Designing a nanobody against KhpA

KhpA is a small bacterial RNA-binding protein. The target sequence used here is: MKDLLEFIITNLVSKPDAISIDEKSEDGNVDLILTVDPTDMGLIIGKNGQTIRAIRKLLTVRAIAENVRVNLQLVEPAGVTSTEVTSDK

The starting nanobody is: QVQLQESGGGLVQAGGSLRLSCAASGTSRLVLLMGWYRQAPGKEREFVATIAYLGNTNYADSVKGRFTISRDNAKNTVYLQMNSLKPEDTAVYYCAVRLLGEGRKLYWGQGTQVTVSS

Backbone model:
């Protein structure tokens, strides 16, 4: 499951070298914790959350084949990338 | 052991072109991300371009429109077409790859010198 997520995200984002995926596995539950560059959060979520829902569905299909439950957690950025006022917006 | 073999560097006049190549071998893992980084004397290594297995490309702002990255998955080879070269592009260019399933581990080439004279 971790490799499937890594493959998908690396092919979607503008800063693939910033990707980090942590896996925590306990009692048939797999938690995948995805970190990306804050500028890529919109790409992963997609319009109306459509992209992230599709990703979660693919992970669920894989989890069923492996007889586990999966949860995907996006690490929210420290919230102020837009304050990086390197430009005068 | 993963091996990266770079080629295509050299000396060229400003406004000229060069094409860099880098072949990855020594692994059965999918080469997920391939890219180029550069380091000029006295400066830190900086990102130039990456290309993921399905063709997702990303470029540094300083090279957009002038450089084109591509890859041949059958040969595990990445290319960098460098057009409209400027003296500021002078650096050692390093090939780097990331394999699927090894986290953020990068494998680096030994580098190839690109020198752009005015």
């Amino acid at each position: 499951m971790k490799d499937l997520l890594e493959f998908i995200i690396t092919n979607l984002v503008s800063k693939p070298d910033a990707i980090s995926i942590d896996e925590k596995s306990e009692d048939g539950n797999v938690d995948l914790i995805l970190t990306v560059d804050p500028t890529d959060m919109g790409l992963i979520i997609g319009k109306n959350g459509q992209t992230i829902r599709a990703i979660r569905k693919l992970l669920t299909v894989r989890a069923i084949a492996e007889n586990v439950r999966v949860n995907l957690q996006l690490v929210e950025p420290a919230g102020v990338t837009s304050t990086e006022v390197t430009s005068d917006k | 052991q993963v091996q990266l073999q770079e080629s295509g560097g050299g000396l060229v006049q400003a406004g000229g072109s060069l094409r860099l190549s880098c072949a990855a071998s020594g692994t059965s893992r999918l080469v997920l991300l391939m890219g180029w980084y550069r380091q000029a004397p006295g400066k830190e290594r900086e990102f130039v371009a990456t290309i993921a297995y399905l063709g997702n490309t990303n470029y540094a702002d300083s090279v957009k429109g002038r450089f084109t990255i591509s890859r041949d998955n059958a040969k595990n080879t990445v290319y960098l077409q460098m057009n409209s070269l400027k003296p500021e592009d002078t650096a050692v260019y390093y090939c780097a790859v990331r394999l699927l399933g090894e986290g953020r581990k990068l494998y680096w080439g030994q580098g190839t010198q690109v020198t752009v004279s005015s």

The site combines the target's helical residues D3, E6, F7, T10, N11, L12, P16, D17 and L43 with loop residues V13, S14, K15 and I19. Both chains are numbered sequentially, with no antibody numbering scheme. All structures here are computed models, and every binding outcome is predicted from them rather than measured.

Initially, the binder's CDR1 lies against target E6, F7, T10 and P16, CDR2 runs from F7 to S14, and CDR3 reaches from D3 to I19. Each round makes its swaps in the running best binder.

1. What happens with N56R and R98K? In CDR2, N56 touches target N11 and hydrogen-bonds to the backbone of T10, N11 and V13. In CDR3, R98 bonds to the target's P16 backbone. Prediction: binding is stronger, and this becomes the running best. R56 keeps the N11 contact and bonds to the backbone of target L12, while K98 forms a salt bridge with target E6. Positive charge plausibly suits backbone carbonyls and acidic side chains, though neither swap can take sole credit.

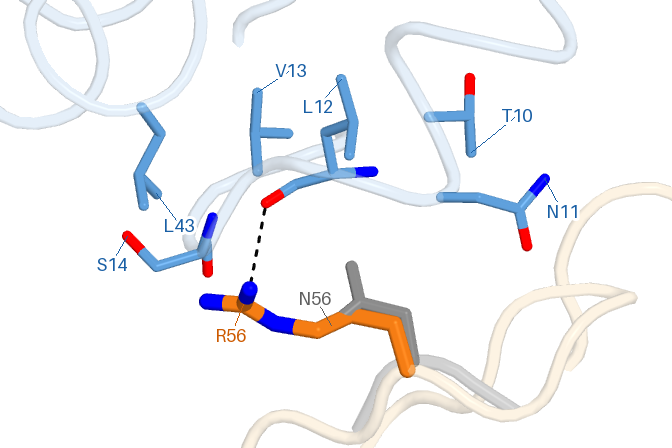
N56R beside target T10 to S14 and L43, with the old side chain gray, the new one orange and target residues blue. Throughout, dashed lines are the polar contacts of just the one model drawn; a bond that most other predictions lack is treated as absent in the text.

2. How does CDR3 take L100K with R104Y? L100 rests against target D3, E6 and F7, and R104 now hydrogen-bonds to target S20. Prediction: a large loss, so the running best stands. The model cannot place this variant reliably, leaving no new contacts to interpret. Either swap, or the pair, could be responsible.

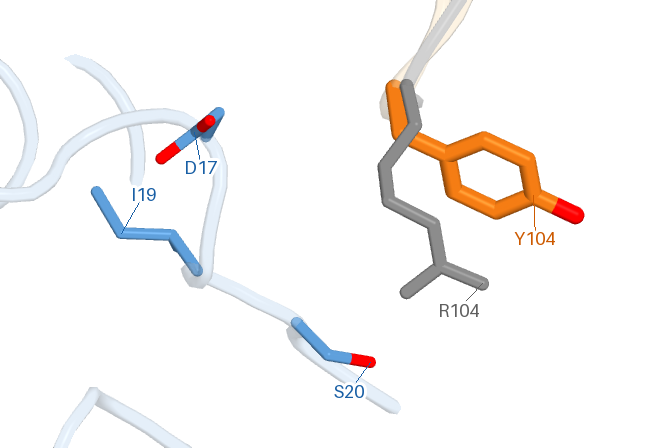
R104Y near target D17, I19 and S20, with the variant laid onto the earlier design's pose.

3. What about Y53N and G101T? Y53 in CDR2 leans on target F7 and bonds through its backbone to N11. G101 in CDR3 makes a backbone hydrogen bond to target E6. Prediction: the pair is deleterious and is dropped. N53 still touches F7 and bonds to N11, and T101 keeps the E6 bond while reaching target D3, but binder L100 loses F7. A small amide may cover the phenyl ring less well than tyrosine does, although the threonine could also carry the cost.

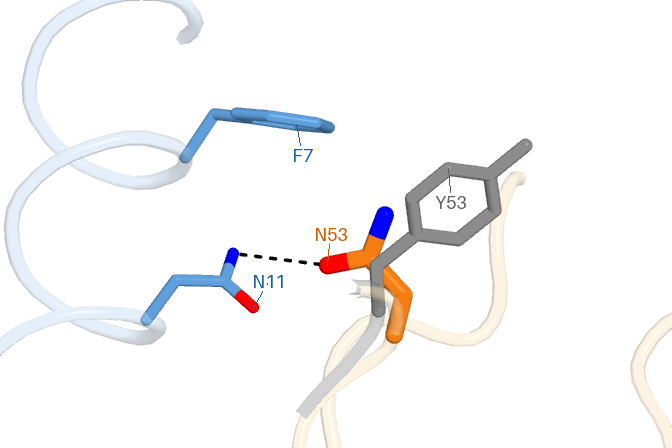
Y53N beside target F7 and N11.

4. Now take T50M and G101R: which way does the design move? T50 in CDR2 only grazes target P16, and G101 has its backbone bond to target E6. Prediction: binding is weaker, and neither swap stays. M50 packs against P16, and R101 keeps the E6 bond and adds a salt bridge to target D3, while binder L100 again leaves F7. These mostly attractive contacts do not explain the loss. The loop may prefer glycine's flexibility, but that is not tested alone.

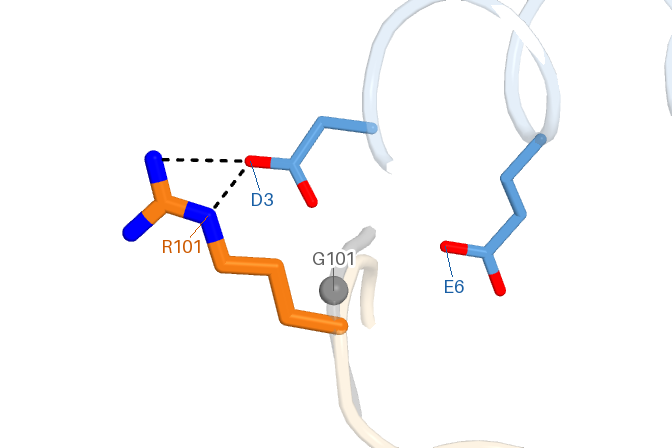
G101R beside target D3 and E6.

5. What follows from R56S, N58D and K98R together? R56 contacts target N11 and the L12 backbone, N58 in CDR2 touches target S14, and K98 pairs with target E6. Prediction: the variant is far inferior by the score and is set aside. S56 and D58 hardly reach the target, although R98 bonds to the P16 backbone and forms a salt bridge with target D17. CDR2's looser hold on the target loop probably outweighs what is gained elsewhere.

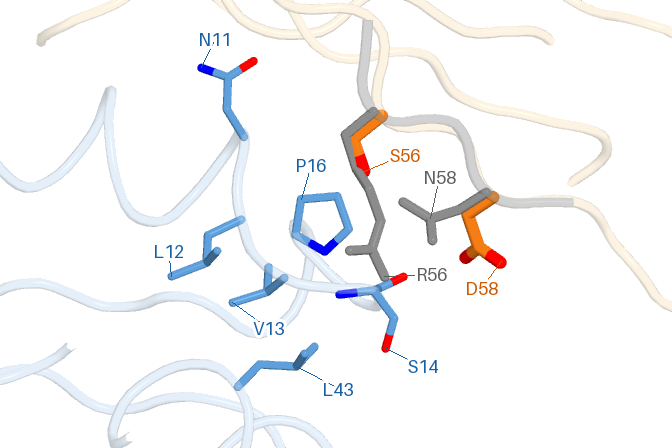
R56S and N58D beside target N11 to S14, P16 and L43.

6. How do G55D, R104Y and L106N fare? G55 in CDR2 brushes target N11, R104 bonds to target S20, and L106 in CDR3 has no consistent contact. Prediction: the set stabilizes the complex and becomes the running best. Y104 lies against target E6, P16 and I19 and bonds to the P16 backbone, while D55 and N106 stay marginal. Framework Y37 gains a hydrogen bond and packing with target D17, binder R56 shifts its bond from target L12 to V13, and binder L100 gives up E6 and F7. The tyrosine is the likeliest contributor, since its ring can cover nonpolar surface while its hydroxyl bonds, but it is not isolated.

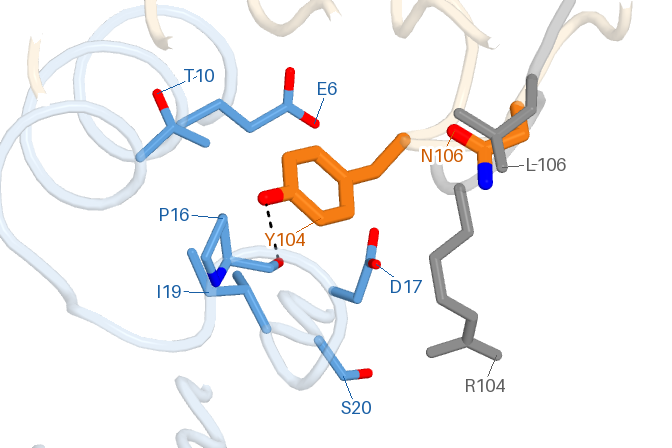
R104Y and L106N beside target E6, T10, P16, D17, I19 and S20.

7. What do L30Y, N58E and Y104E bring? L30 in CDR1 touches target F7, N58 contacts target S14 and bonds to the V13 backbone, and Y104 spans target E6, P16 and I19. Prediction: binding is much weaker, and the swaps are discarded. Y30 makes no lasting contact, E58 touches S14 without the backbone bond, and E104 only skims target I19 and S20. Lost packing probably matters, and a glutamate near the target's acidic E6 and D17 may be repelled.

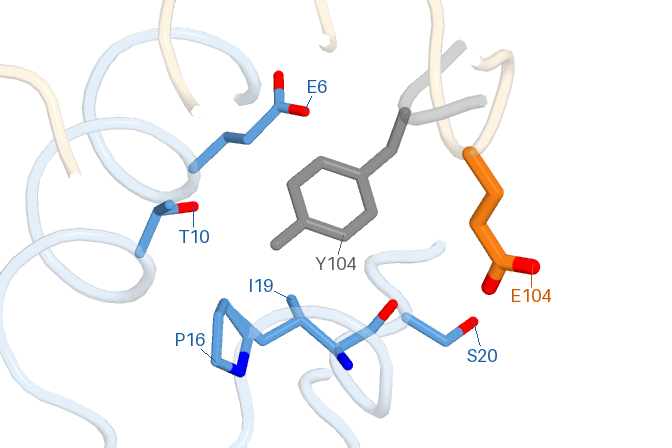
Y104E beside target E6, T10, P16, I19 and S20.

8. Where do L32I and Y53E lead? L32 in CDR1 sits against target E6, F7 and T10, while Y53 meets F7 and N11. Prediction: they strongly destabilize the complex, and the running best is unchanged. No dependable binding arrangement emerges. Isoleucine branches closer to the backbone than leucine, and glutamate brings charge beside a phenyl ring, so either might disturb the packing around F7.

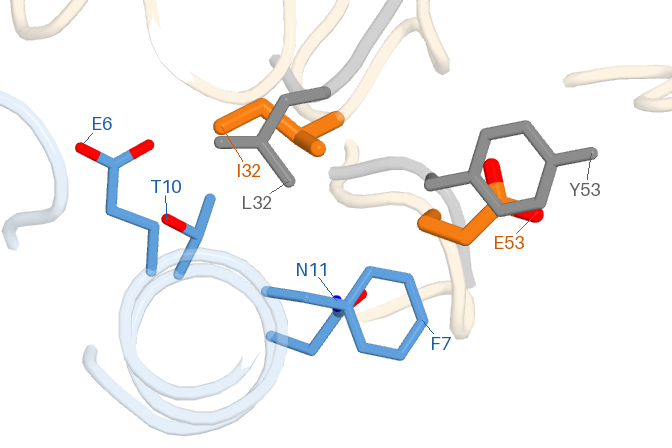
L32I and Y53E beside target E6, F7, T10 and N11.

9. What does L100K do by itself? In the running best, L100 packs against target D3. Prediction: the swap is severely deleterious and is rejected. The model finds no trustworthy placement, as in round 2, which this swap may therefore explain. Lysine looks like a natural partner for aspartate, but leucine may be needed to shape CDR3 or shield nonpolar surface. The contacts do not settle why.

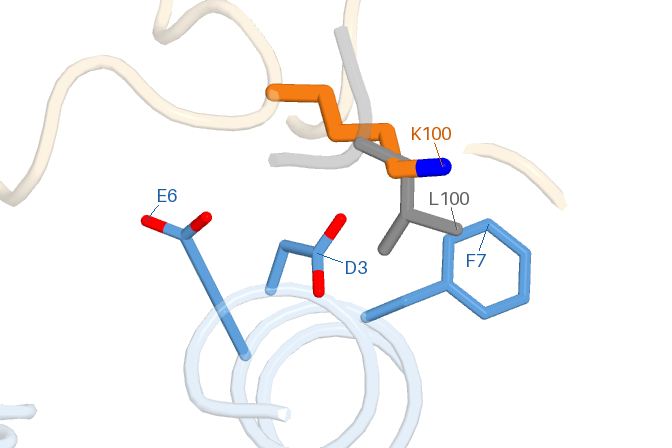
L100K beside target D3, E6 and F7.

10. Consider L32H, R56L and Y104F: what is their effect? L32 covers target E6, F7 and T10, R56 touches target N11 and bonds to the V13 backbone, and Y104 both packs and bonds at target P16. Prediction: a large loss, and nothing is carried forward. H32 contacts only T10, to which it hydrogen-bonds. L56 touches target N11 and L12, and F104 touches target E6, I19 and I21, but neither side chain can hydrogen-bond. Losing these backbone bonds and leucine's cover of F7 could all contribute.

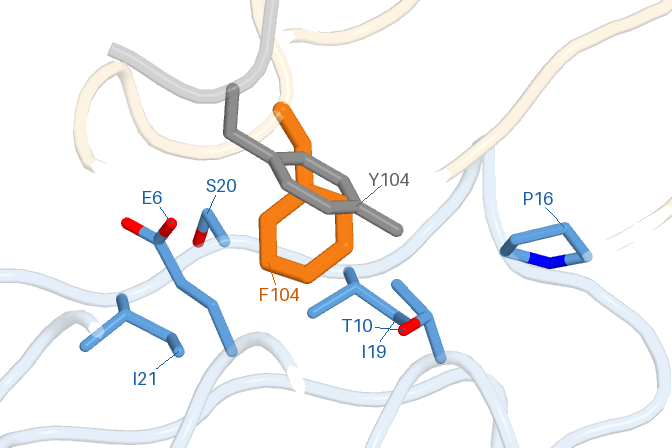
Y104F beside target E6, T10, P16 and I19 to I21.

11. What comes of A52N, N58D and Y104S? A52 in CDR2 nestles against target T10 and N11, N58 meets target V13 and S14, and Y104 covers target E6, P16 and I19. Prediction: this variant is far inferior by the score, so the running best remains. Its position on the target is too uncertain to yield contacts. Crowding at binder position 52, added negative charge and removal of the ring are all possible causes.

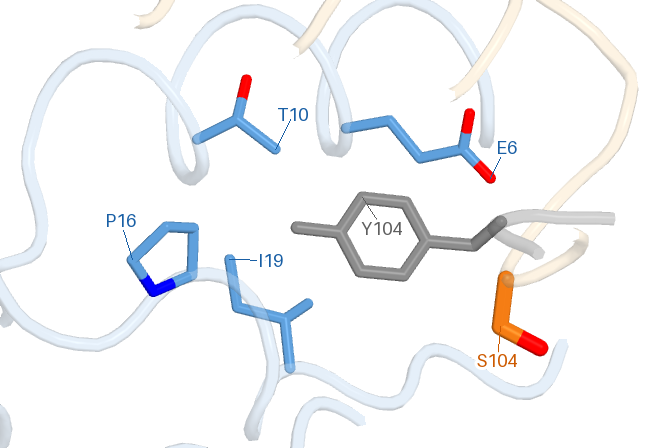
Y104S near target E6, T10, P16 and I19, with the variant laid onto the earlier design's pose.

12. How does the interface respond to L33Y? L33 in CDR1 lies against target P16. Prediction: binding is far weaker, and leucine stays. The variant has no convincing docked structure. Aromatic rings often stack well on proline, but tyrosine may be too bulky here, especially with binder Y104 already against P16.

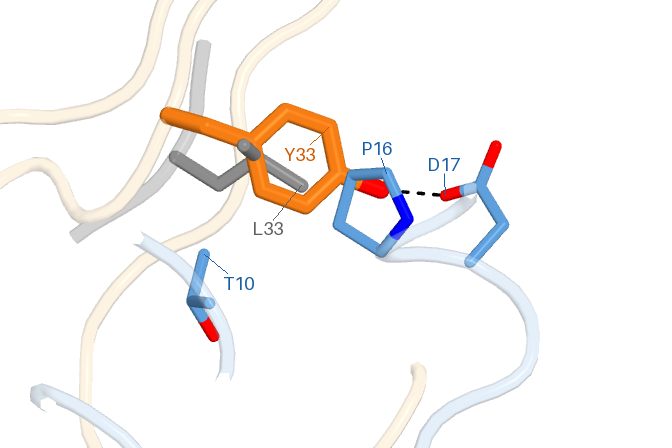
L33Y beside target T10, P16 and D17.

13. What about A52S, R56N and Y104G? A52 touches target T10 and N11, R56 contacts N11 and the V13 backbone, and Y104 lies across target E6, P16 and I19. Prediction: the combination greatly destabilizes the complex and is not kept. S52 retains its packing and adds a bond to N11, and N56 bonds to the T10 and V13 backbone. G104 scarcely reaches E6, and binder Y37 stops packing against target D17. The missing ring seems the likeliest cost, unrepaid by new hydrogen bonds.

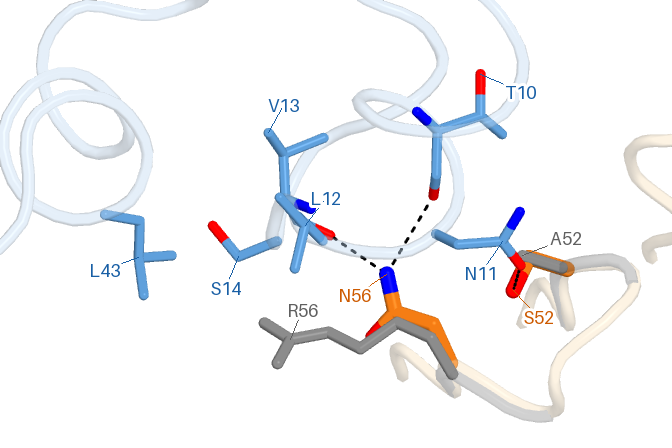
R56N and A52S beside target T10 to S14 and L43.

14. What does N58S change? N58 touches target S14 and bonds to the V13 backbone. Prediction: the swap is beneficial, giving a new running best. S58 bonds to the S14 backbone instead, and binder R56 regains its bond to the backbone of target L12. The shorter, neutral side chain may fit this loop more comfortably and leave room for the arginine.

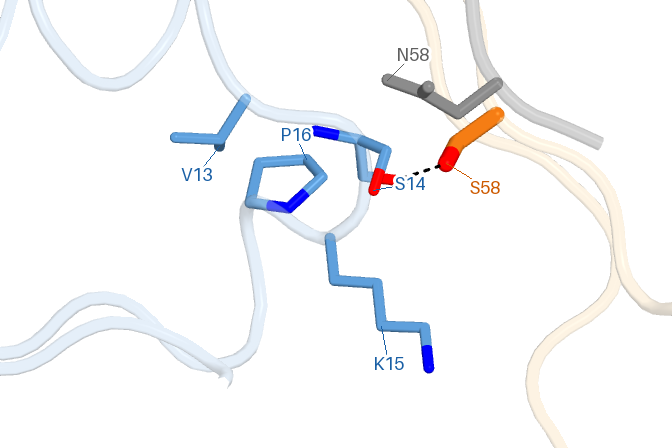
N58S beside target V13, S14, K15 and P16.

15. How does Y53I compare? Y53 packs against target F7, with its backbone bonded to N11. Prediction: a large loss, so tyrosine stays. I53 preserves both interactions, but binder L30 loses F7 and binder Y37 no longer packs against target D17. Hydrophobicity alone seems insufficient. The flat ring may support its neighbours around F7, which would also fit the results with asparagine and glutamate.

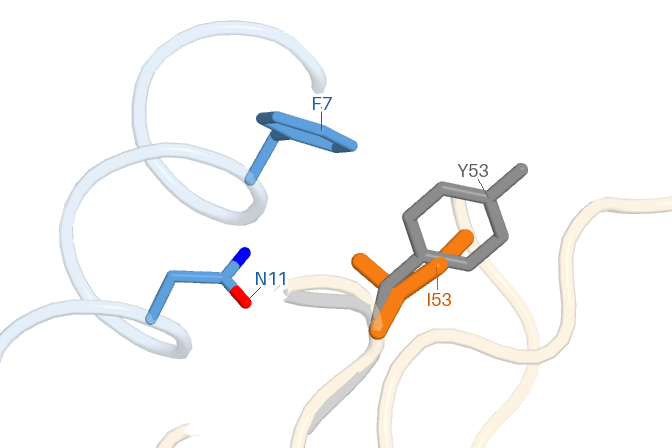
Y53I beside target F7 and N11.

16. What results from R29S with A52Y? R29 in CDR1 only brushes target D3, and A52 fits against target T10 and N11. Prediction: binding is much weaker, and the running best holds. The model cannot settle on a bound arrangement. Tyrosine probably overfills the space alanine occupies, though a cost from losing the arginine cannot be excluded.

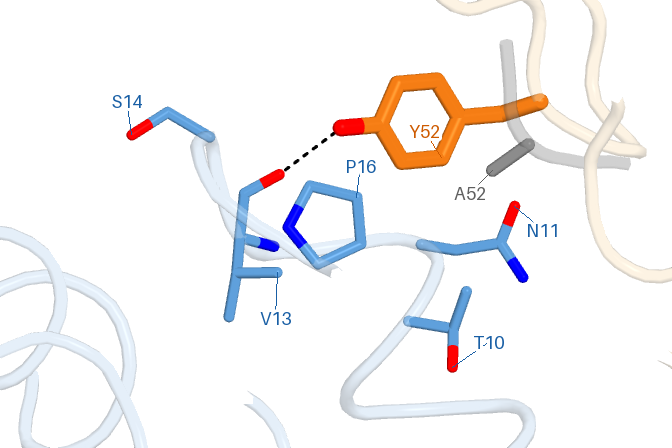
A52Y beside target T10, N11, V13, S14 and P16.

The overall best is the round 14 design, carrying G55D, N56R, N58S, R98K, R104Y and L106N. Its predicted binding is far stronger than the starting nanobody's, and its interface is modelled with confidence. Its sequence is: QVQLQESGGGLVQAGGSLRLSCAASGTSRLVLLMGWYRQAPGKEREFVATIAYLDRTSYADSVKGRFTISRDNAKNTVYLQMNSLKPEDTAVYYCAVKLLGEGYKNYWGQGTQVTVSS

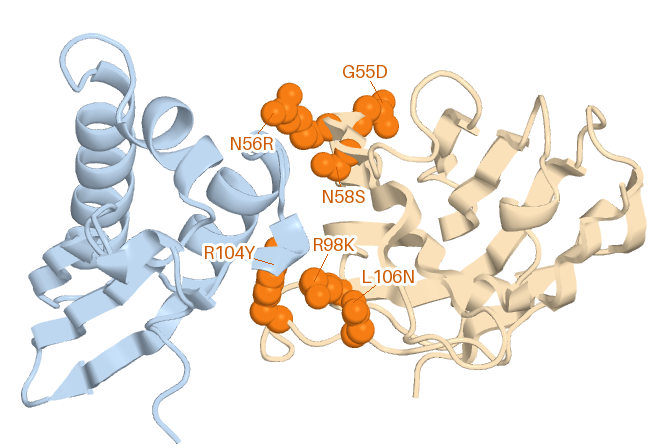
The final complex, with the target pale blue, the binder pale orange and side chains that differ from the start as orange spheres.

What does KhpA want from a binder? The predictions favor nonpolar cover around target F7 and T10, supplied by binder L30, L32, L33, Y53 and L54, with a small A52 against T10 and N11. Along the target's L12 to S14 backbone they favor hydrogen-bond donors: a long R56 and a short, neutral S58. They favor tyrosine at binder position 104, which in the final model packs against target E6, P16 and I19 and bonds to T10 and the P16 backbone. Among the target's acidic residues, D3 meets binder L100, E6 bonds to the backbone of binder G101, and D17 engages binder Y37 and K98, whose salt bridge has moved there from E6.

The clearest things to avoid, each a large predicted loss alone, are L33Y, Y53I and L100K. Combined swaps also argue, less firmly, against replacing binder L32, enlarging A52 or G101, placing an acid at position 58, or giving up R56 or Y104. On this surface, the predictions favor side chains that fit closely, and an extra salt bridge or hydrogen bond is no guarantee of a predicted gain.